# Substitutions in a minibinder against a VapC family toxin

The starting design was a 64-residue minibinder modelled against a largely helical face of a VapC family toxin, part of a type II toxin-antitoxin system from the Bacteroidota/Chlorobiota group.

Target: MRVYLDTSIFGGFFDKEFRKETKRLFELFEQEKLSPVISAITVDELYEGAPERVIQLLTSLKATKLETLELTENCELLADKYIEEKVVSEKYFEDALHVAISTVYKVDVLVSWNFKHIVNLNRIEGFNIVNNSLNYDEIEIRSPKEFYYG

Starting design: MKVRKYSLEELLEKTGGDEREAKFLYLFQLVFPSPDTVEVFRRTKERREATGVSFLEAYREIRR

Predicted structure:
């Protein structure tokens, strides 16, 4: 199962509120029961101000077990469509890119702590209406808490 | 296409002992594979510094 992680997951590893569920997710990666996926958007967001411990966490993942996704024109076009259809505002274009790259590359699930713009029933419905309109498969979006229940 | 990936130790040497920069360059090479990744990273940082755009936008500008 290919699990795309937005940048919030790496911060959540150290956040007292999210740490327990986030660490359980990383145990599943270590046990090879799930396959972690990141992208160019992850590196961009970390560059802008991530704490050293977050960068260290990501560099500690084995490159042979970590899938990395390049940002393609189709990803950008799909993210632009999410903005155009007002699923999220232009200010949150990188959040739209996380959903778009997950959709274009057909990851099994996008996992995130971003409840405001990603893991939100209204937003998820909007993303998938756009995905359907452009003949993409629907994207599964979950928080790490929901993996613990599944 | 096969692109050589540097170890973190190699990148620490190439960055003159700058651990944070070496770690970013390590991640950069994974998501933006290039045969000249060290130079591309340097140019991206310079472009971002000069223009104030995001790191990703700076990268896209130098790769046009």
């Amino acid at each position: 199962m290919r699990v795309y992680l937005d940048t919030s997951i790496f911060g959540g590893f150290f956040d007292k509120e999210f740490r327990k569920e986030t660490k359980r997710l990383f145990e599943l990666f270590e046990q090879e029961k799930l396959s972690p996926v990141i992208s160019a958007i992850t590196v961009d967001e970390l560059y802008e101000g991530a704490p050293e411990r977050v960068i260290q966490l990501l560099t500690s993942l084995k490159a042979t077990k970590l899938e990395t996704l390049e940002l393609t024109e189709n990803c950008e076009l799909l993210a632009d469509k999410y903005i155009e259809e007002k699923v999220v505002s232009e200010k949150y274009f990188e959040d739209a890119l996380h959903v778009a790259i997950s959709t274009v590359y057909k990851v099994d699930v996008l996992v995130s702590w971003n409840f405001k713009h990603i893991v939100n029933l209204n937003r998820i419905e909007g993303f998938n209406i756009v995905n359907n309109s452009l003949n993409y498969d629907e994207i599964e979006i979950r928080s790490p808490k929901e993996f613990y229940y599944g | 296409m096969k692109v050589r990936k540097y170890s973190l130790e190699e990148l620490l040497e190439k960055t003159g002992g700058d651990e944070r920069e070496a770690k970013f360059l390590y991640l950069f090479q994974l998501v933006f594979p290039s045969p000249d990744t060290v130079e591309v990273f340097r140019r991206t940082k310079e472009r971002r510094e000069a223009t104030g755009v995001s790191f990703l936008e700076a990268y896209r500008e130098i790769r046009r």

The binder's second helix lay across a mostly nonpolar patch formed by target V43, L46, I55, L58 and T59. Its third helix met target Y47 and E48, while the start of its fourth made backbone hydrogen bonds to target D44 and E48. All structures were computed, and every effect on binding reflects a prediction model's rating of the interface, not a measurement.

## 1. L27→A

The first round shortened binder L27, which rested against target V43, L58 and T59 from the second helix, to alanine. The variant was a far poorer predicted binder than the starting design and could not be placed reliably on the target. A methyl group probably left unfilled the hydrophobic space that leucine had occupied.

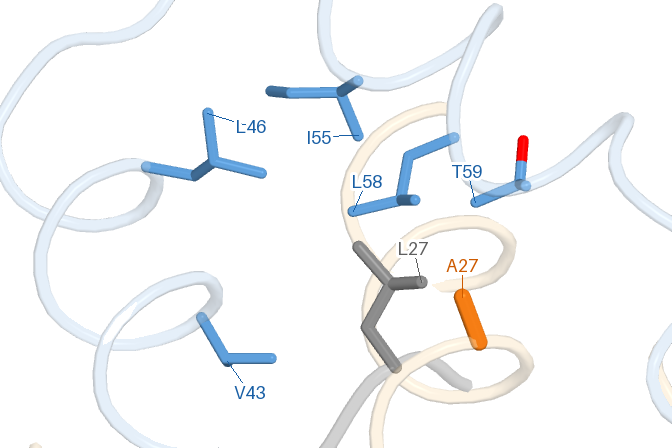
L27→A overlaid on the earlier pose, with the old side chain gray, the new one orange, and target V43, L46, I55, L58 and T59 blue. These views use one predicted model apiece and draw its polar contacts as dashes; the discussion ignores those that don't recur across predictions.

## 2. K23→Q and F55→W

Binder K23, in the second helix, formed a salt bridge with target E52, hydrogen-bonded to Q56 and touched I55 and T59. Binder F55, in the fourth, leaned on target Y47 and bonded through its backbone to D44 and E48. Replacing them with glutamine and tryptophan was inferior by the score. Q23 retained only target I55, and W55 lost the bond to target E48. Binder R20 and L56 also gave up polar links to target E52 and D44, so the cost could have arisen at either site.

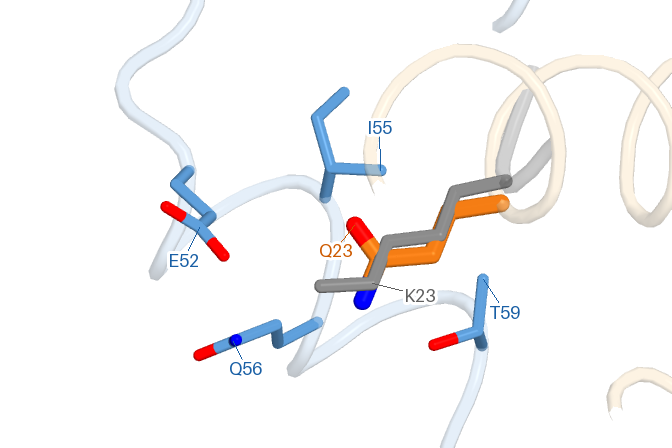
K23→Q beside target E52, I55, Q56 and T59.

## 3. R48→P

Proline replaced binder R48, a third-helix residue that lay against target Y47 and paired with E48. Predicted binding was far poorer, and no dependable pose emerged. Proline cannot supply the salt bridge and tends to break helices, and either effect may have contributed.

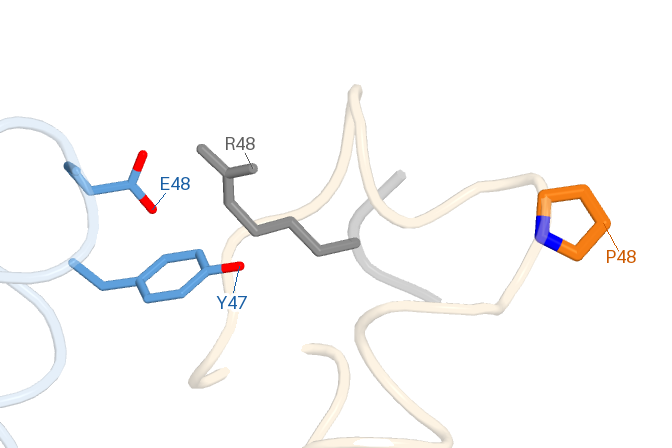
R48→P superimposed on the earlier pose, near target Y47 and E48.

## 4. F41→L

Binder F41, also in the third helix, only grazed target Y47 and was changed to leucine. This design scored as inferior to the starting one. L41 made no consistent target contact. Elsewhere, binder E21 and F28 reached target Y47 and V43, respectively, while binder Y26 left target T59. These contacts did not readily explain the decline.

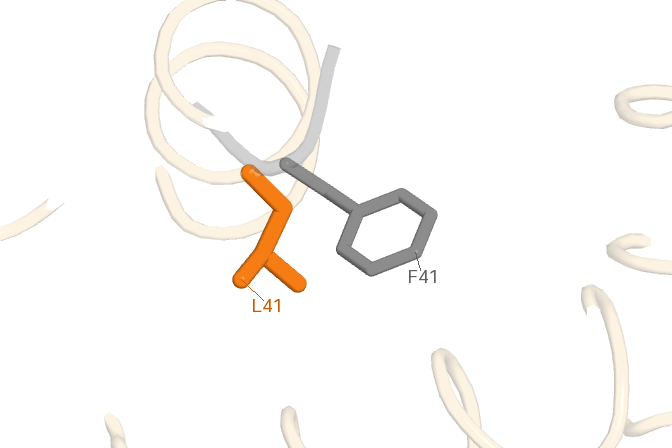
F41→L with the old binder laid onto the new pose and no target residue near enough to draw.

## 5. K23→R

Arginine took the place of binder K23, keeping a positive charge next to target E52, I55, Q56 and T59. The score was essentially unchanged, and the substitution was not kept. R23 lacked the salt bridge but lay along target I55, Q56 and T59 and hydrogen-bonded to T59, apparently an even trade.

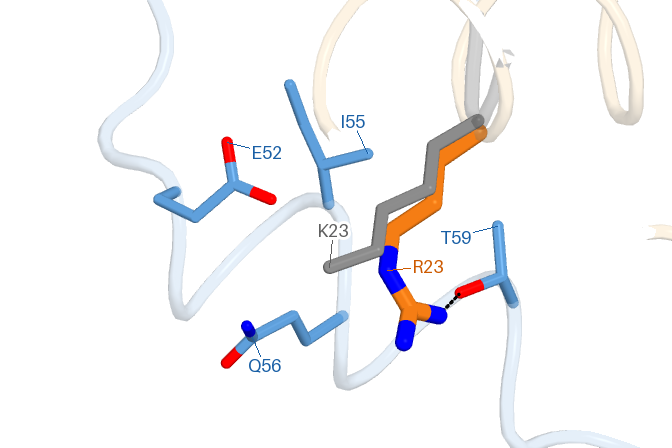
K23→R with target E52, I55, Q56 and T59.

## 6. P33→S

In the loop after the second helix, binder P33 made glancing contact with target E70 and was replaced by serine. The variant came out level with the current lead. S33 hydrogen-bonded to target E70 through both backbone and side chain, but such bonds may gain little where water competes for them.

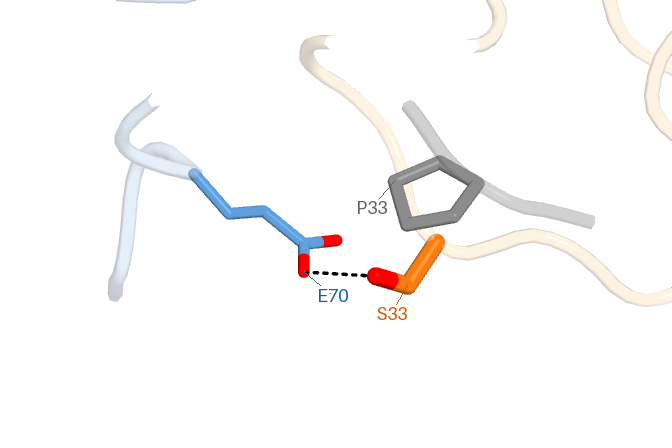
P33→S next to target E70.

## 7. R20→H and F24→W

Two second-helix residues changed together. Binder R20 had engaged target E52, I55 and the backbone of A50, and binder F24 had nestled against target L46, Y47 and I55. With histidine and tryptophan there, predicted binding was about the same. H20 made just a hydrogen bond to target E52, whereas W24 kept the old partners and added target V43. Both changes may have been tolerated, or one may have offset the other.

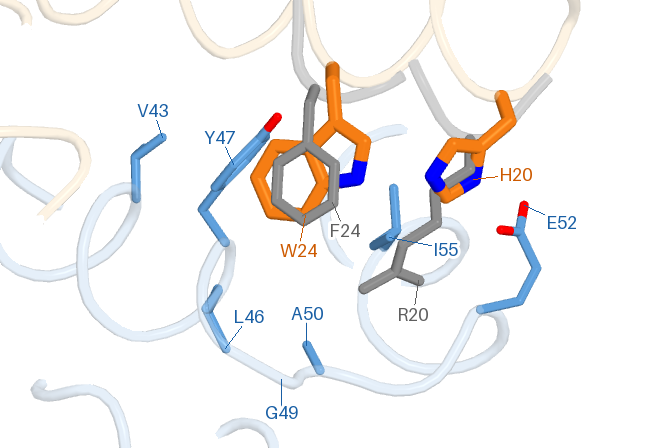
R20→H and F24→W among target V43, L46, Y47, G49, A50, E52 and I55.

## 8. L30→S

Binder L30, whose backbone bonded to target T68 from late in the second helix, became serine. The result was a poorer predicted binder. S30 preserved that bond, touched T68 and added a hydrogen bond to target K62, so the contacts offered no clear cause. Serine's weaker preference for helices is one possibility.

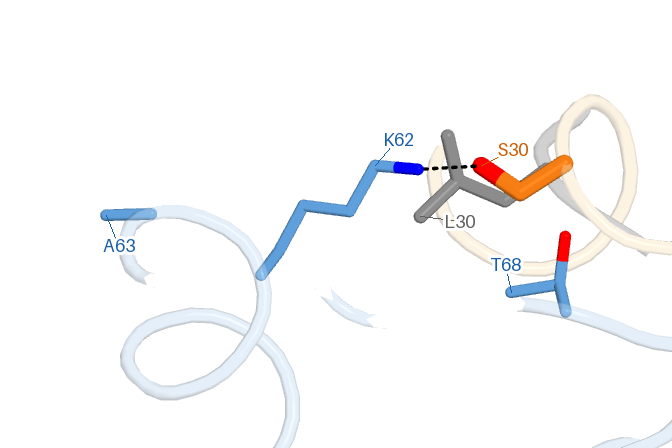
L30→S near target K62, A63 and T68.

## 9. R20→N and P33→Y

This round put asparagine at binder R20, which contacted target A50, E52 and I55, and tyrosine at binder P33, which brushed target E70. The pair was far inferior by the score, leaving the binder's placement uncertain. A short side chain at position 20 or a bulky ring in the loop could have been responsible.

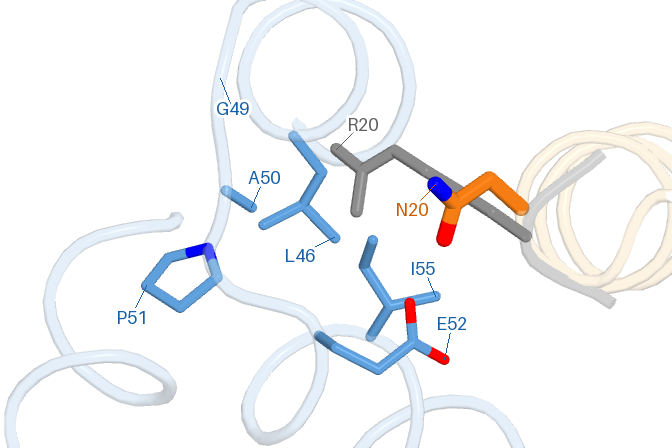
R20→N laid onto the earlier pose, with target L46, G49, A50, P51, E52 and I55.

## 10. S54→R

Binder S54, in the loop before the fourth helix, scarcely reached target D44 and E48. Arginine there gave a better predicted binder, which became the current lead. R54 formed salt bridges with target D44 and E94, suggesting that a long, positive side chain could exploit an acidic patch that serine had left largely unused.

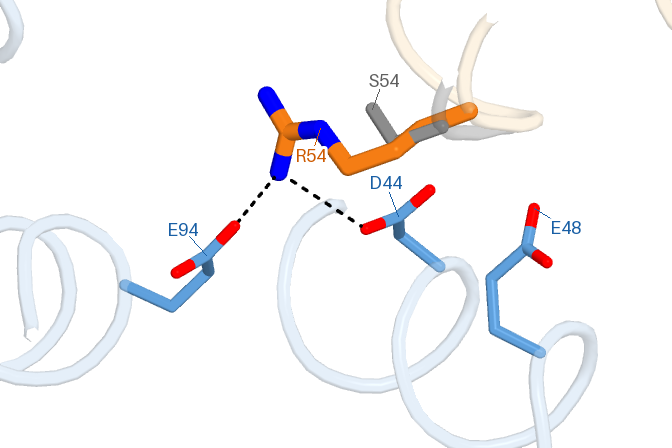
S54→R with target D44, E48 and E94.

## 11. L56→E

Glutamate was substituted for binder L56, which touched target D44 and L71 from the fourth helix and bonded to D44 through its backbone. By the score, this was inferior to the current lead. E56 still met target L71 but sat near the like-charged target E76, and its backbone bond disappeared along with the salt bridges of binder R54. Repulsion from the acidic surface probably unsettled this region.

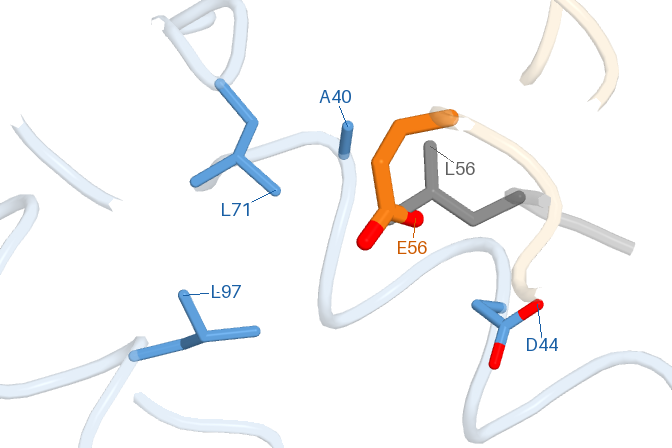
L56→E amid target A40, D44, L71 and L97.

## 12. F24→Y and V31→Y

Tyrosines replaced binder F24, adjoining target L46, Y47 and I55, and binder V31, tucked against target S39, A40, V43 and T68 at the end of the second helix. Predicted binding was far poorer, with no trustworthy arrangement of the complex. Crowding at the valine site was a plausible cause, although the new hydroxyl at position 24 could also have mattered.

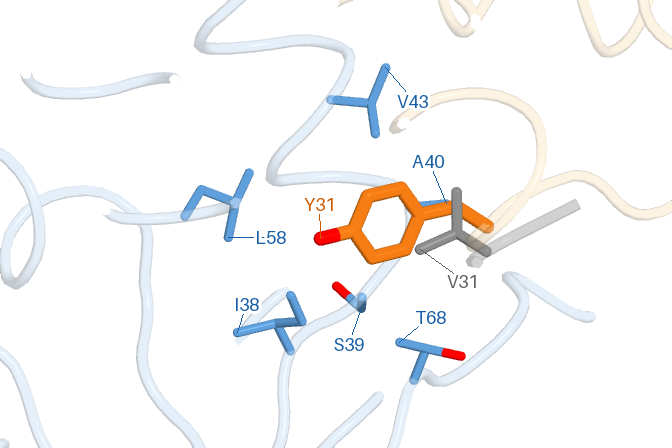
V31→Y with target I38, S39, A40, V43, L58 and T68.

## 13. K23→L and F32→M

Binder K23, the partner of target E52, I55, Q56 and T59, became leucine, while binder F32, a loop residue resting on target A40, became methionine. The combination proved inferior by the score. L23 kept target I55 and T59 without the polar links, M32 still touched A40, and binder F55 lost its bond to target D44. Reduced polar contact may have contributed, but neither substitution was tested alone.

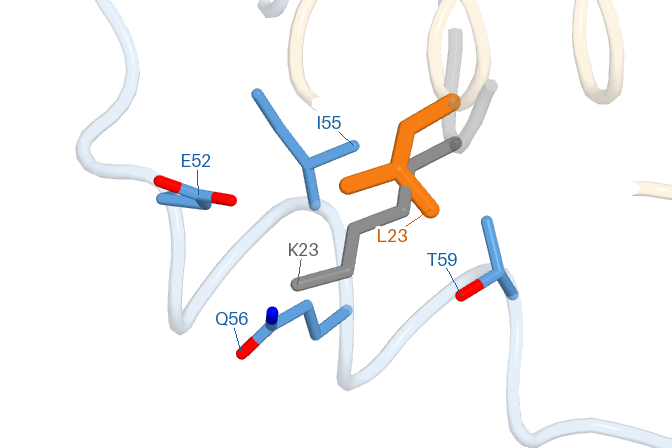
K23→L alongside target E52, I55, Q56 and T59.

## 14. F24→K

Lysine was introduced at binder F24, facing target L46, Y47 and I55. The variant was a much poorer predicted binder than the current lead and had no convincing pose. The likely reason was the cost of burying a charge among hydrophobic side chains.

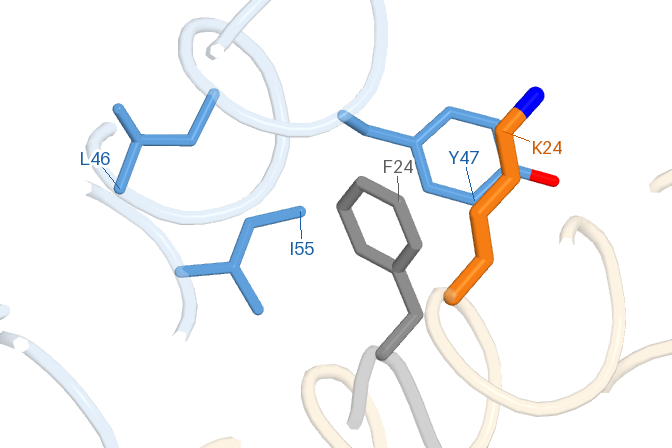
F24→K facing target L46, Y47 and I55.

## 15. K23→R and R60→K

Binder K23, beside target E52, I55, Q56 and T59, again became arginine, and binder R60, salt-bridged to target E76 from the fourth helix, became lysine. The pair was superior by the score, and both joined R54 in the current lead. R23 made the same contacts as in round 5, including the hydrogen bond to target T59, and K60 maintained the bridge. Because K23→R alone had been neutral in the starting design, the gain might reflect K60, the pairing or the presence of R54.

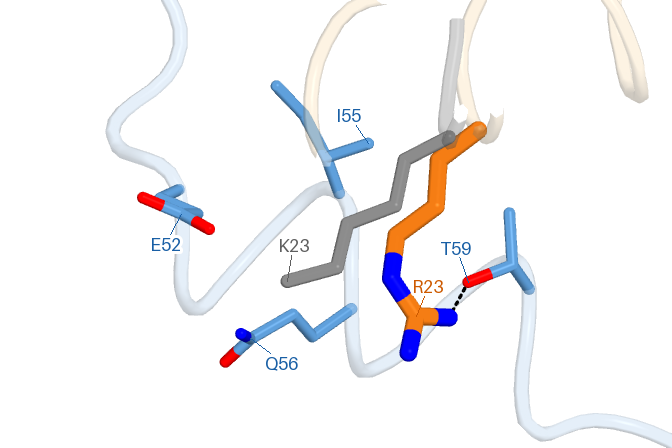
K23→R against target E52, I55, Q56 and T59.

## 16. R63→Q

Binder R63, in the fourth helix, had no persistent contact with the target and was changed to glutamine. Predicted binding held steady, and the current lead was retained. Q63 did not engage the target either, consistent with a position outside the interface.

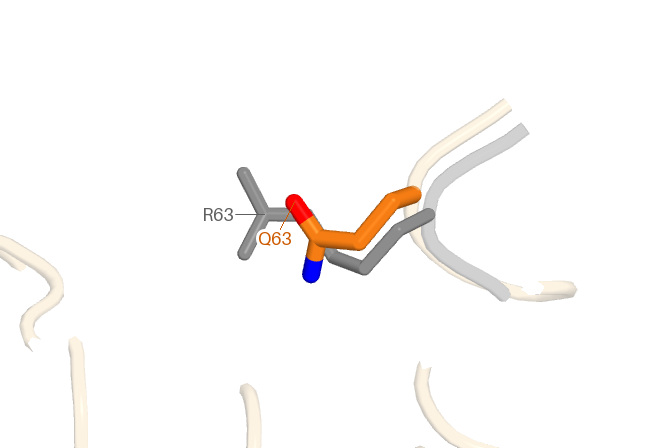
R63→Q, with no target residue close enough to show.

## 17. F24→I

Isoleucine replaced the ring of binder F24, which lay against target L46, Y47 and I55. This produced a better predicted binder and was carried forward. I24 touched only target Y47 and I55, but binder R20 gained hydrogen bonds to the backbone of target L46 and Y47, and binder F28 reached target V43. The smaller hydrophobic side chain may have let its neighbours settle closer.

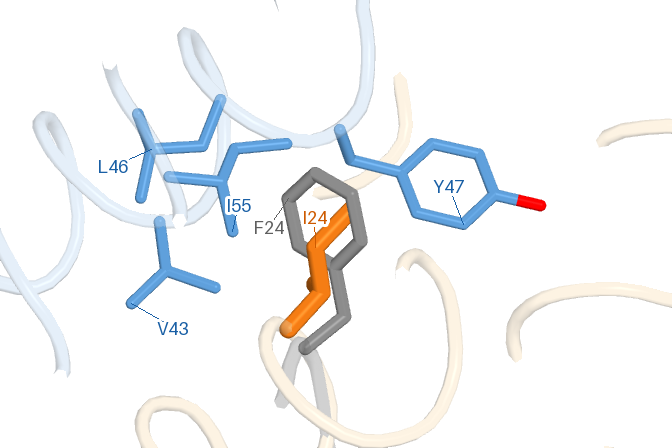
F24→I with target V43, L46, Y47 and I55.

## The final design and what the predictions favor

The best design combined K23→R, F24→I, S54→R and R60→K. It was far superior to the starting design by the score, and its interface was predicted with confidence.

Final design: MKVRKYSLEELLEKTGGDEREARILYLFQLVFPSPDTVEVFRRTKERREATGVRFLEAYKEIRR

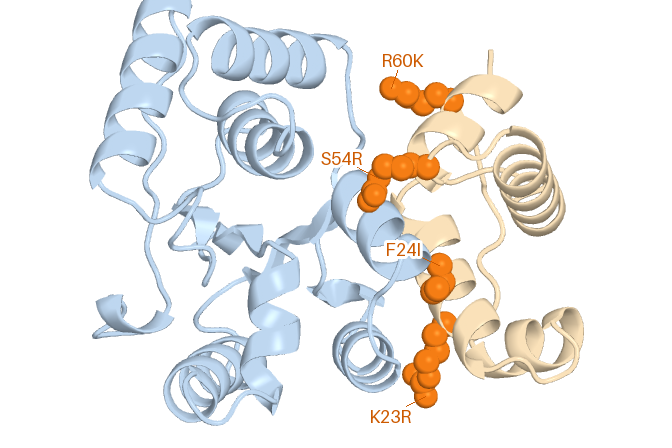
The final complex, with the target pale blue, the binder pale orange and the side chains that differ from the start as orange spheres.

The predictions favored a nonpolar helix face against the target's hydrophobic patch, carried by binder I24, L27 and V31. Position 27 appeared to need more bulk than alanine. Position 24 did best with isoleucine, accommodated phenylalanine or, alongside H20, tryptophan, and fared badly with lysine. Long, basic residues at binder positions 20 and 23 bordered this patch, combining packing with hydrogen bonds.

Toward the acidic target residues D44, E48, E76 and E94, the predictions favored positive side chains at binder positions 48, 54 and 60, with the clearest evidence for R54. Binder F55 and L56 supplied backbone hydrogen bonds and nonpolar contact there, while binder F41, K45 and R48 helped surround target Y47.

The changes to avoid, by these predictions, were an acid at binder position 56, proline at 48, serine at 30 and leucine at 41. The pairs Y24 with Y31, N20 with Y33, Q23 with W55, and L23 with M32 were also disfavored, although their members could not be judged separately. Extra hydrogen bonds from serine to target K62 or E70 brought no predicted benefit.